Interviewer: The target is an ArsR family regulatory protein from a Rhizobium species: MTEDEAKRSADALSLIANPIRLLMIKALAGEELSVGKLADMLGLSPSAASQYLKRLRTSGLLVERRDAQFRYYAVKPAVAEVVLRLVSLAEEHEFHPQGQQWRSNRRPIKRRPKR

The starting minibinder is: MSEKEKKFLDLLEEYTLAADLMSGSMIVFGSEKLKKKFKSLAKEMKKEVEEVKEELEGIKDSEIKKALKAFEKAFESVISQ

Predicted starting complex, target first:
């Protein structure tokens, strides 16, 4: 794997590596939603929902449709397919990070001394 | 750029992002079940890209050429794992 490939992959993963953004993508993969509806579903203010959506919109994950003063969003279909598959995998608790080292023999990071 | 070319550019950008997500997640999770599923999905995306490419009777637009090259690199990153 080249450094360029690793960078592209890491940049793409960073878009979903946030709990609120992941929940937004999951909701938007199921249906087209307005900012207000999405805010209500996630327990966010409209302002907070707009900020999270801005990150996703500028990254190219979303399609936007305007209807007068309202804006509706959905996740692009191929991206939705991938993200939903990853969420399904995580819910099954079967992932082991391939790039992380799990070392049973490794000494733990030093903790506060015993009193 | 024609409407067909605009739609093709949009498709390439979508499929490249999906492929980068697949490639990154295959590295992180390492499941053979996930790799098999994502390689199958990538092959379906590649097939559709080739079909649309043939319908265009040649690609002259430099932005589309660049996007196609980016998709092919992302596809190869998935398939090679």
């Amino acid at each position: 794997m080249t450094e360029d490939e690793a960078k592209r992959s890491a940049d793409a993963l960073s878009l979903i590596a946030n709990p609120i953004r992941l929940l937004m993508i999951k909701a938007l993969a199921g249906e087209e939603l307005s900012v207000g509806k999405l805010a209500d579903m996630l327990g966010l203010s409209p302002s907070a929902a707009s900020q999270y959506l801005k990150r996703l919109r500028t990254s190219g994950l979303l399609v936007e449709r305007r209807d007068a003063q309202f804006r509706y969003y959905a996740v692009k279909p191929a991206v939705a397919e991938v993200v939903l598959r990853l969420v399904s995998l995580a819910e099954e608790h079967e992932f082991h990070p391939q790039g992380q080292q799990w070392r049973s023999n490794r000494r733990p990071i030093k903790r506060r001394p015993k009193r | 750029m024609s409407e067909k070319e605009k739609k093709f550019l949009d498709l390439l950008e979508e499929y490249t992002l999906a492929a980068d997500l697949m490639s990154g997640s295959m590295i992180v999770f390492g499941s053979e079940k996930l790799k098999k599923k994502f390689k199958s999905l990538a092959k379906e995306m590649k097939k559709e890209v080739e079909e649309v490419k043939e319908e265009l009777e040649g690609i002259k637009d430099s932005e589309i050429k660049k996007a196609l090259k980016a998709f092919e690199k992302a596809f190869e990153s998935v398939i090679s794992q």

Designer: All structures and binding outcomes here come from computation rather than measurement.

Interviewer: What do the binder mutations I27→V and K37→E do?

Designer: The variant is superior by the score and becomes the parent. V27 touches target M1, as isoleucine does. K37 puts a positive charge beside target R85, whereas E37 forms a salt bridge with it. Turning repulsion into attraction probably helps, though the mutations come together.

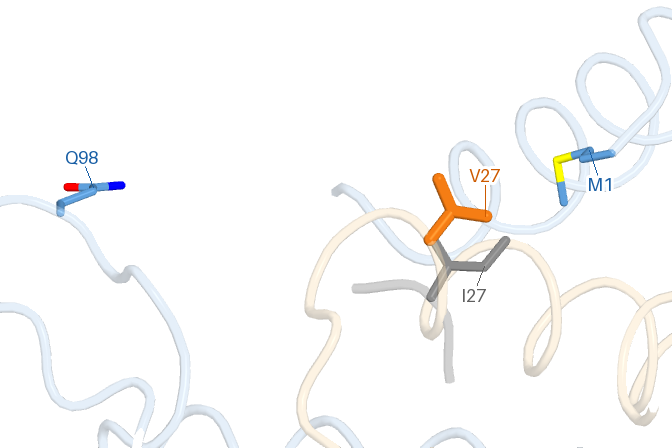
I27→V near target M1 and Q98, with the old side chain gray, the new orange and target residues blue. The close-ups each come from a single predicted structure, whose polar contacts are dashed; some don't hold up in repeat predictions, and the text doesn't count them.

Interviewer: What about A18→V with K73→R?

Designer: That is inferior by the score, so the parent stays. V18 keeps alanine's contacts with target A78 and V79, but binder L17 loses V79, suggesting crowding despite contacts gained elsewhere. Position 73 goes from grazing target E5 to grazing R8.

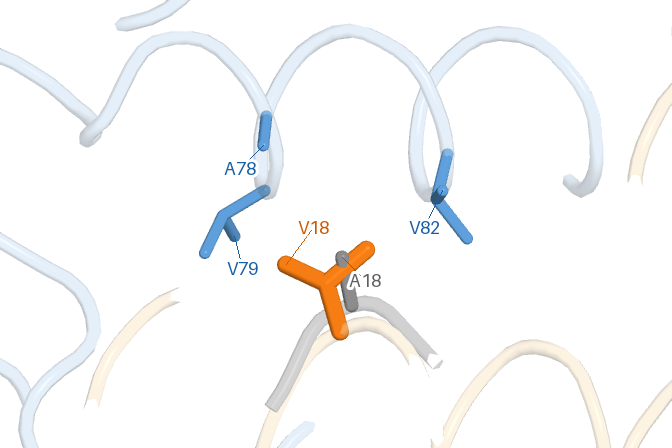
A18→V beside target A78, V79 and V82.

Interviewer: And E14→D with F29→M?

Designer: They are about level with the parent by the score, and neither is kept. D14 preserves the negative charge and packing against target K76 and A78, hydrogen-bonding to the backbone of V79 as well as A78. Position 29 trades target F95 for L89.

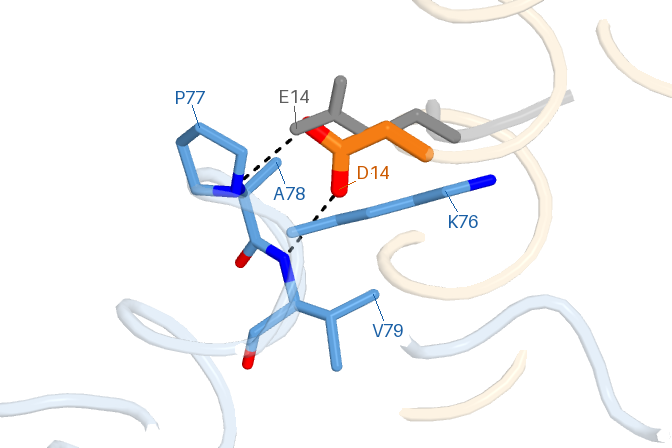
E14→D beside target K76, A78 and V79.

Interviewer: How do F29→L and S31→N fare?

Designer: By the score they are superior, and both join the parent. L29 gives up phenylalanine's contact with target F95 and only brushes L86 and L89. N31, in a loop, grazes target L89, where serine has no steady partner. Binder L17 gains target A12, but these small changes don't clearly explain the result.

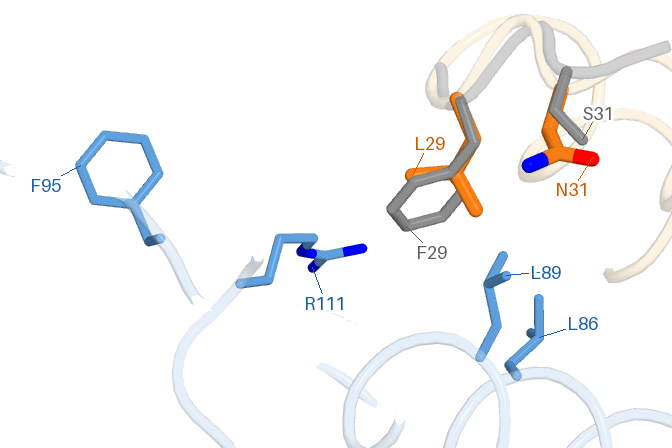
F29→L and S31→N near target L86, L89 and F95.

Interviewer: What happens with E14→S and K73→M?

Designer: The result is far inferior by the score. E14 rests against target K76 and A78 and hydrogen-bonds to the A78 backbone; serine loses that bond, probably lacking the reach. Position 73 remains peripheral.

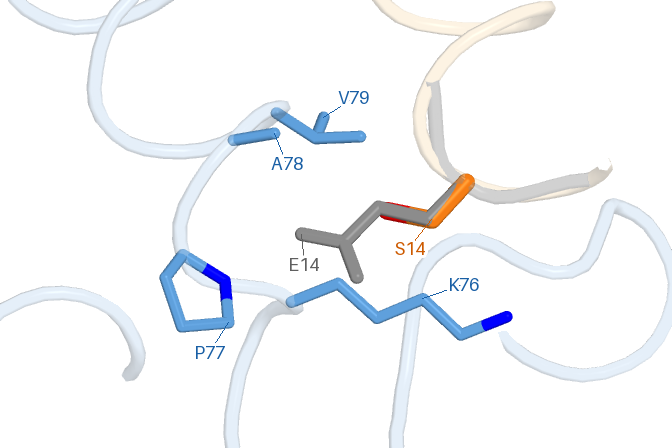
E14→S near target K76, A78 and V79.

Interviewer: And L17→A with V28→F?

Designer: Far inferior by the score. L17 lies against nonpolar target A12, L61 and V79, a patch alanine scarcely reaches. F28 settles against target L13, but binder L21 loses that contact and binder G24 loses its backbone hydrogen bond to target S9. Both lost and added bulk may hurt.

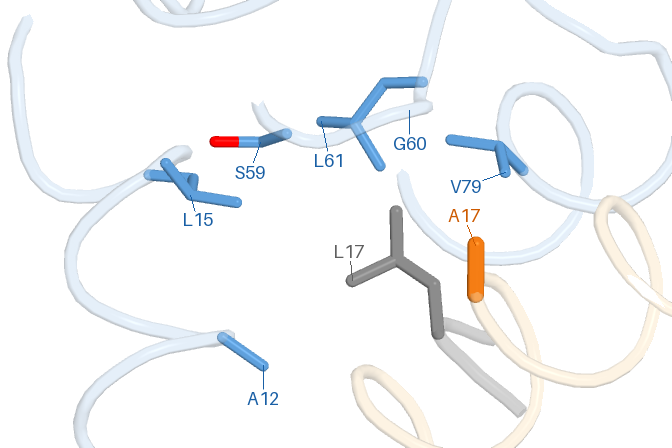
L17→A near target A12, L61 and V79.

Interviewer: How about E37→R and S77→Y?

Designer: The score rates them inferior to the parent. R37 bridges to target E81, but faces a like charge where glutamate pairs with R85. Y77 exchanges serine's hydrogen bond to target E5 for contact with M1. The new interactions apparently fail to compensate.

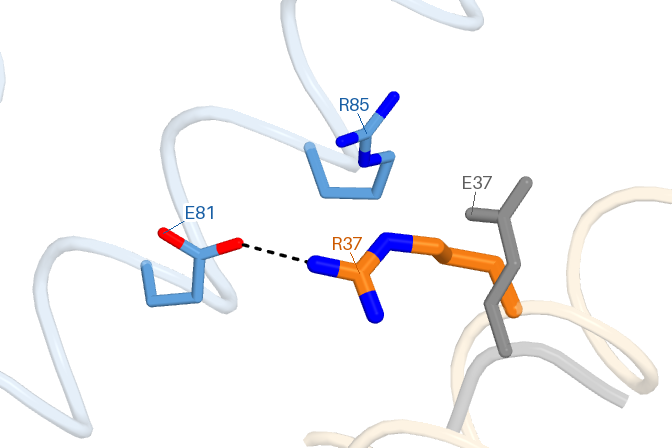
E37→R beside target E81 and R85.

Interviewer: What comes of L17→D with E37→Q?

Designer: A variant far inferior by the score. D17 keeps target L61 and bridges to K76 but loses A12 and V79; a charge on that nonpolar patch is probably costly. Neutral Q37 also forfeits the salt bridge to target R85.

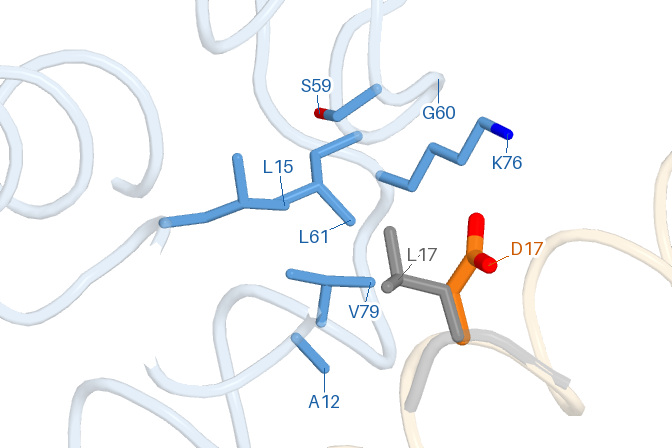
L17→D among target A12, L61, K76 and V79.

Interviewer: And E14→Y with E37→S?

Designer: By the score, that is far inferior. Both acids go, one bonding to the target's A78 backbone, the other pairing with its R85. The variant has no reliable predicted placement, so its new contacts are unknown.

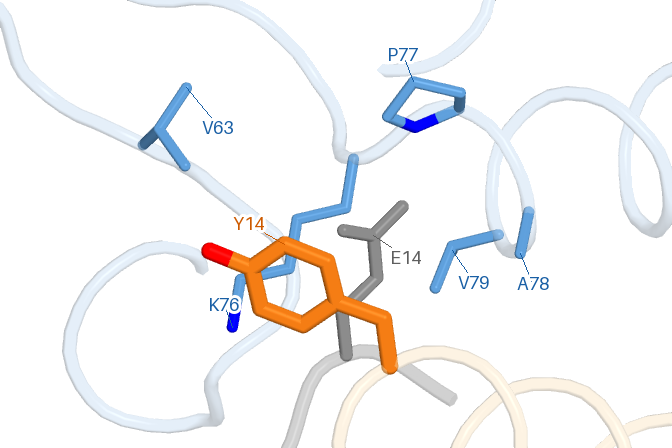
E14→Y near target K76, P77 and A78.

Interviewer: What do M22→Q and E37→Y give?

Designer: They are inferior by the score, by a wide margin. Q22 still meets target V82, but sets a polar amide where methionine offers a nonpolar chain. Y37 lies against target R85 and hydrogen-bonds to E81, without the salt bridge. Either could contribute.

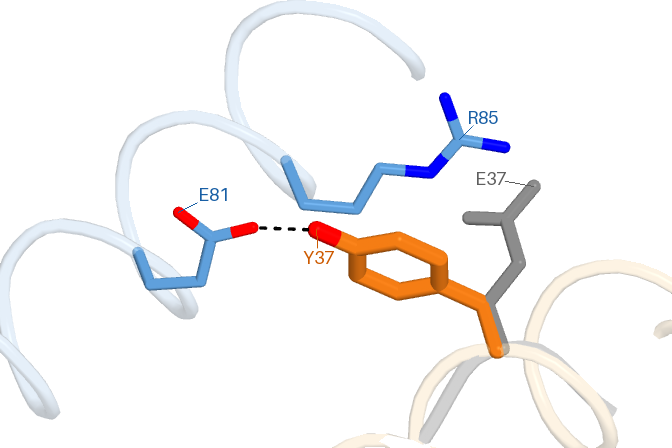
E37→Y beside target E81 and R85.

Interviewer: How does E14→M do with D20→E?

Designer: It comes out far inferior by the score. Methionine cannot reproduce glutamate's bond to the target A78 backbone, and E20 lengthens the acid that pairs with target R8. The modelled arrangement is too uncertain to show what replaces those contacts.

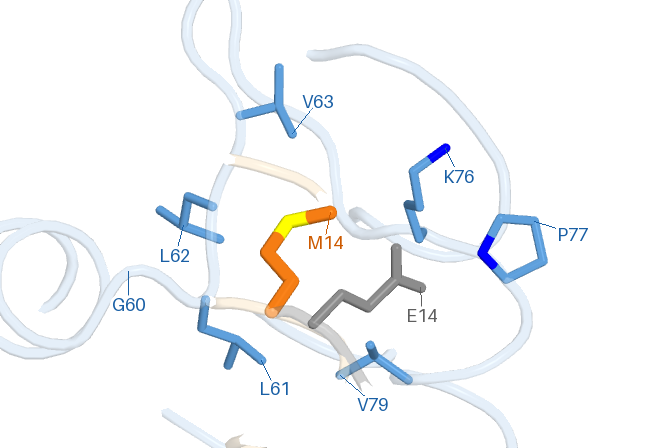
E14→M near target L61, K76 and V79.

Interviewer: And A18→Y with S25→W?

Designer: This pair is far inferior by the score. In the parent, A18 nestles against target A78 and V79, and S25 against target L86. Large rings may not fit, though there is no dependable structure to support that inference.

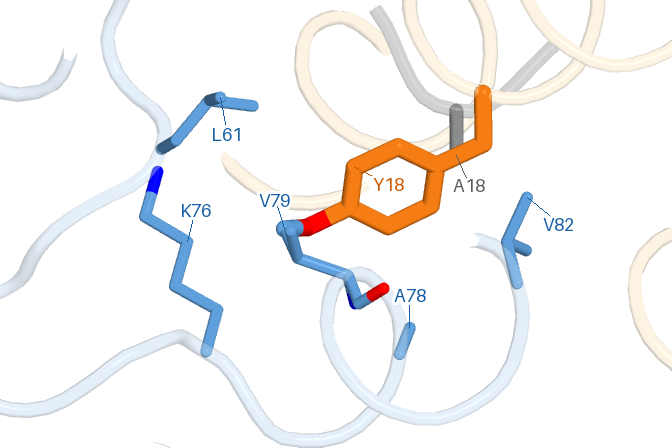
A18→Y near target A78, V79 and V82.

Interviewer: What about S23→D and G24→A?

Designer: The score rates them far inferior. D23, like serine, only skims target S9. A24 presses against target S9 and L13, and glycine's backbone hydrogen bond to S9 disappears. Even a methyl group may obstruct this close approach.

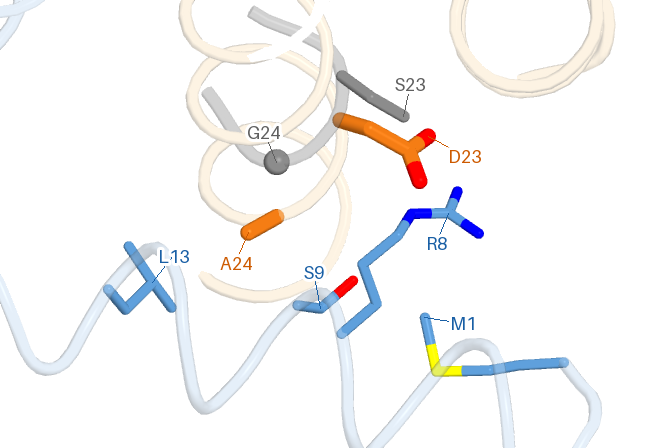
G24→A and S23→D near target R8, S9 and L13.

Interviewer: And L17→F with A74→E?

Designer: Inferior by the score. F17 retains leucine's partners and adds target L15, while E74 forms a salt bridge with target R8, which alanine hardly reaches. The contacts don't explain the decline.

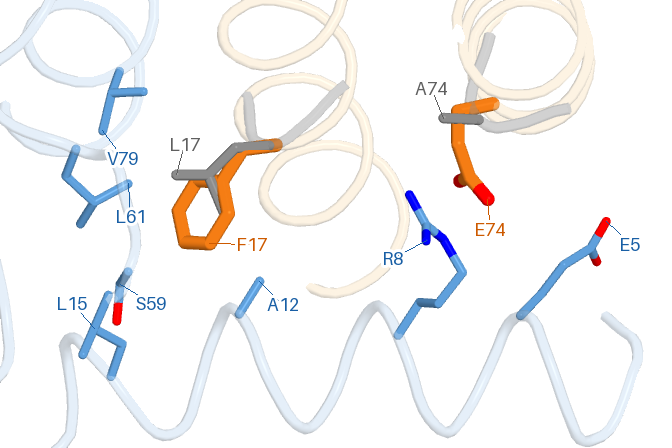
L17→F and A74→E near target R8, A12, L15 and L61.

Interviewer: How do L21→V and E37→K compare?

Designer: They are far inferior to the parent by the score. The shorter V21 keeps target A12 and gains V82, but loses L13 and I16. K37 replaces the bridge to target R85 with likely repulsion. A new bridge from binder K33 to target E92 apparently cannot compensate.

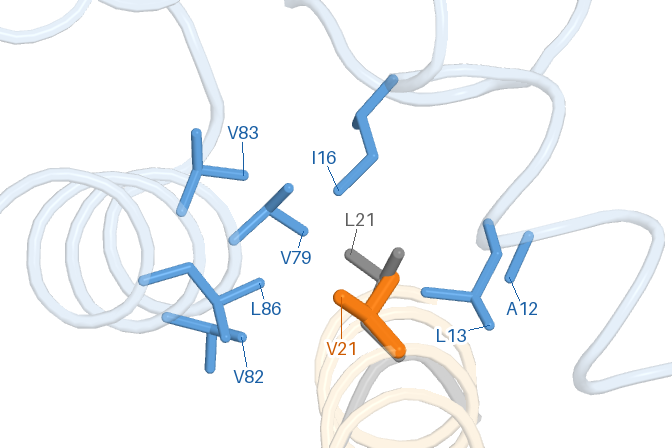
L21→V among target A12, L13, I16 and V82.

Interviewer: What about L21→K with F38→L?

Designer: By the score, far inferior. Lysine brings charge where leucine meets nonpolar target A12, L13 and I16, and L38 removes a ring that covers target V82, R85 and L86. Both are plausible costs, but the variant cannot be placed reliably.

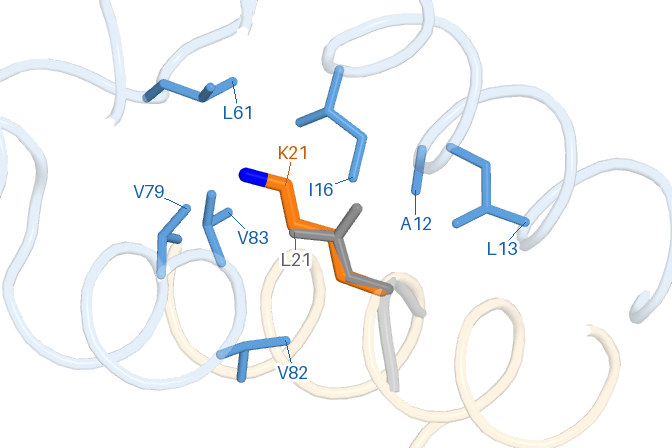
L21→K laid onto the parent's pose, near target A12, L13 and I16.

Interviewer: And L21→T with K73→M?

Designer: That variant is also far inferior by the score. Smaller, more polar T21 touches target V82 instead of A12, L13 and I16, and binder G24 loses its bond to target S9. Position 73 merely shifts from brushing target R8 to E5, so lost packing seems the likelier cause.

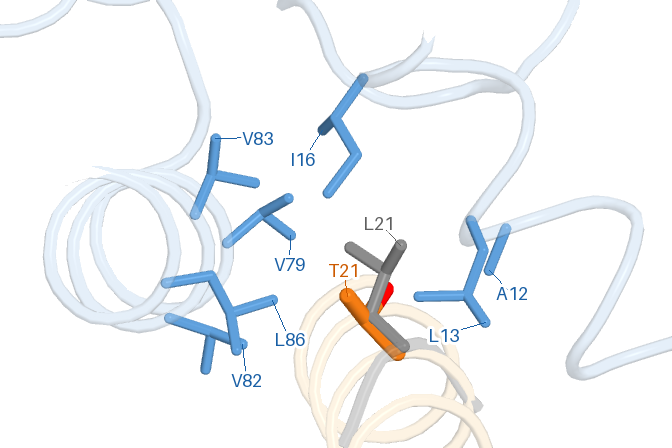
L21→T among target A12, L13, I16 and V82.

Interviewer: What do A18→V and E37→S do?

Designer: They leave the design far inferior by the score. V18 adds target V82, but binder L17 and L21 lose target V79 and L13 respectively, again suggesting crowding. S37 hydrogen-bonds to target R85 without supplying glutamate's opposite charge.

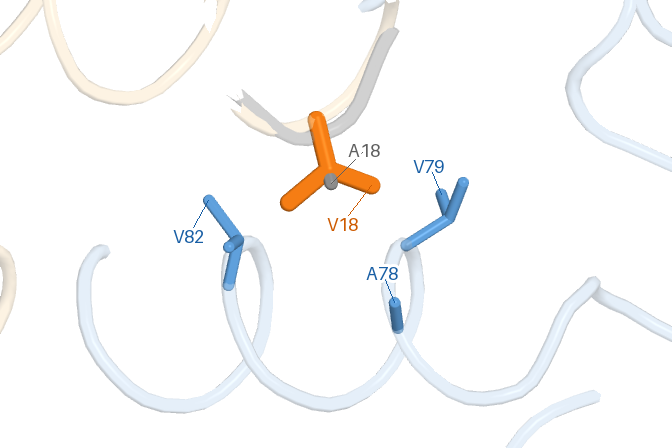
A18→V near target A78, V79 and V82.

Interviewer: Which design is best overall?

Designer: The parent carrying I27→V, F29→L, S31→N and K37→E. It is far superior to the start by the score, with a confidently predicted interface: MSEKEKKFLDLLEEYTLAADLMSGSMVVLGNEKLKKEFKSLAKEMKKEVEEVKEELEGIKDSEIKKALKAFEKAFESVISQ

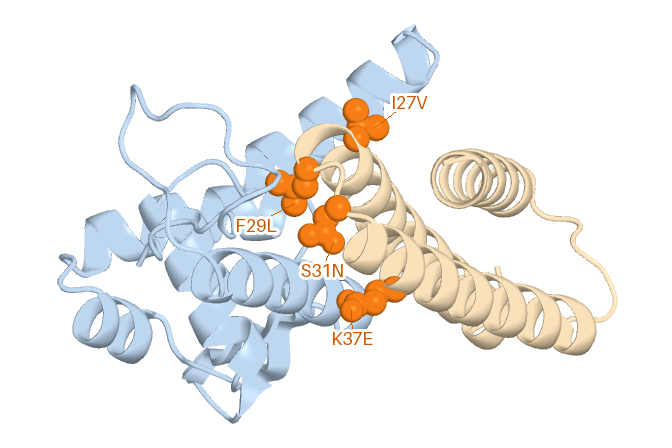
The whole final complex, with the target pale blue, the binder pale orange and side chains that differ from the start as orange spheres.

Interviewer: What does this target want from a binder?

Designer: Because the mutations come in pairs, individual preferences are inferences. The predictions favor a nonpolar center: binder L17 against target A12, L61 and V79, and binder L21 against target A12, L13 and I16. Binder M22, L34 and F38 extend it along the target helix bearing V82, L86 and L89.

Around that center, they favor acids on the binder: E14, or perhaps aspartate, at the target's A78 backbone, D20 facing target R8, and E37 facing target R85. Where the helices approach closely, they favor keeping binder A18, G24 and probably S25 small.

They disfavor short or polar replacements at binder 17 and 21, bulk at those tight positions, and losing the acid at 14 or 37. Extra contacts alone do not assure better predicted binding.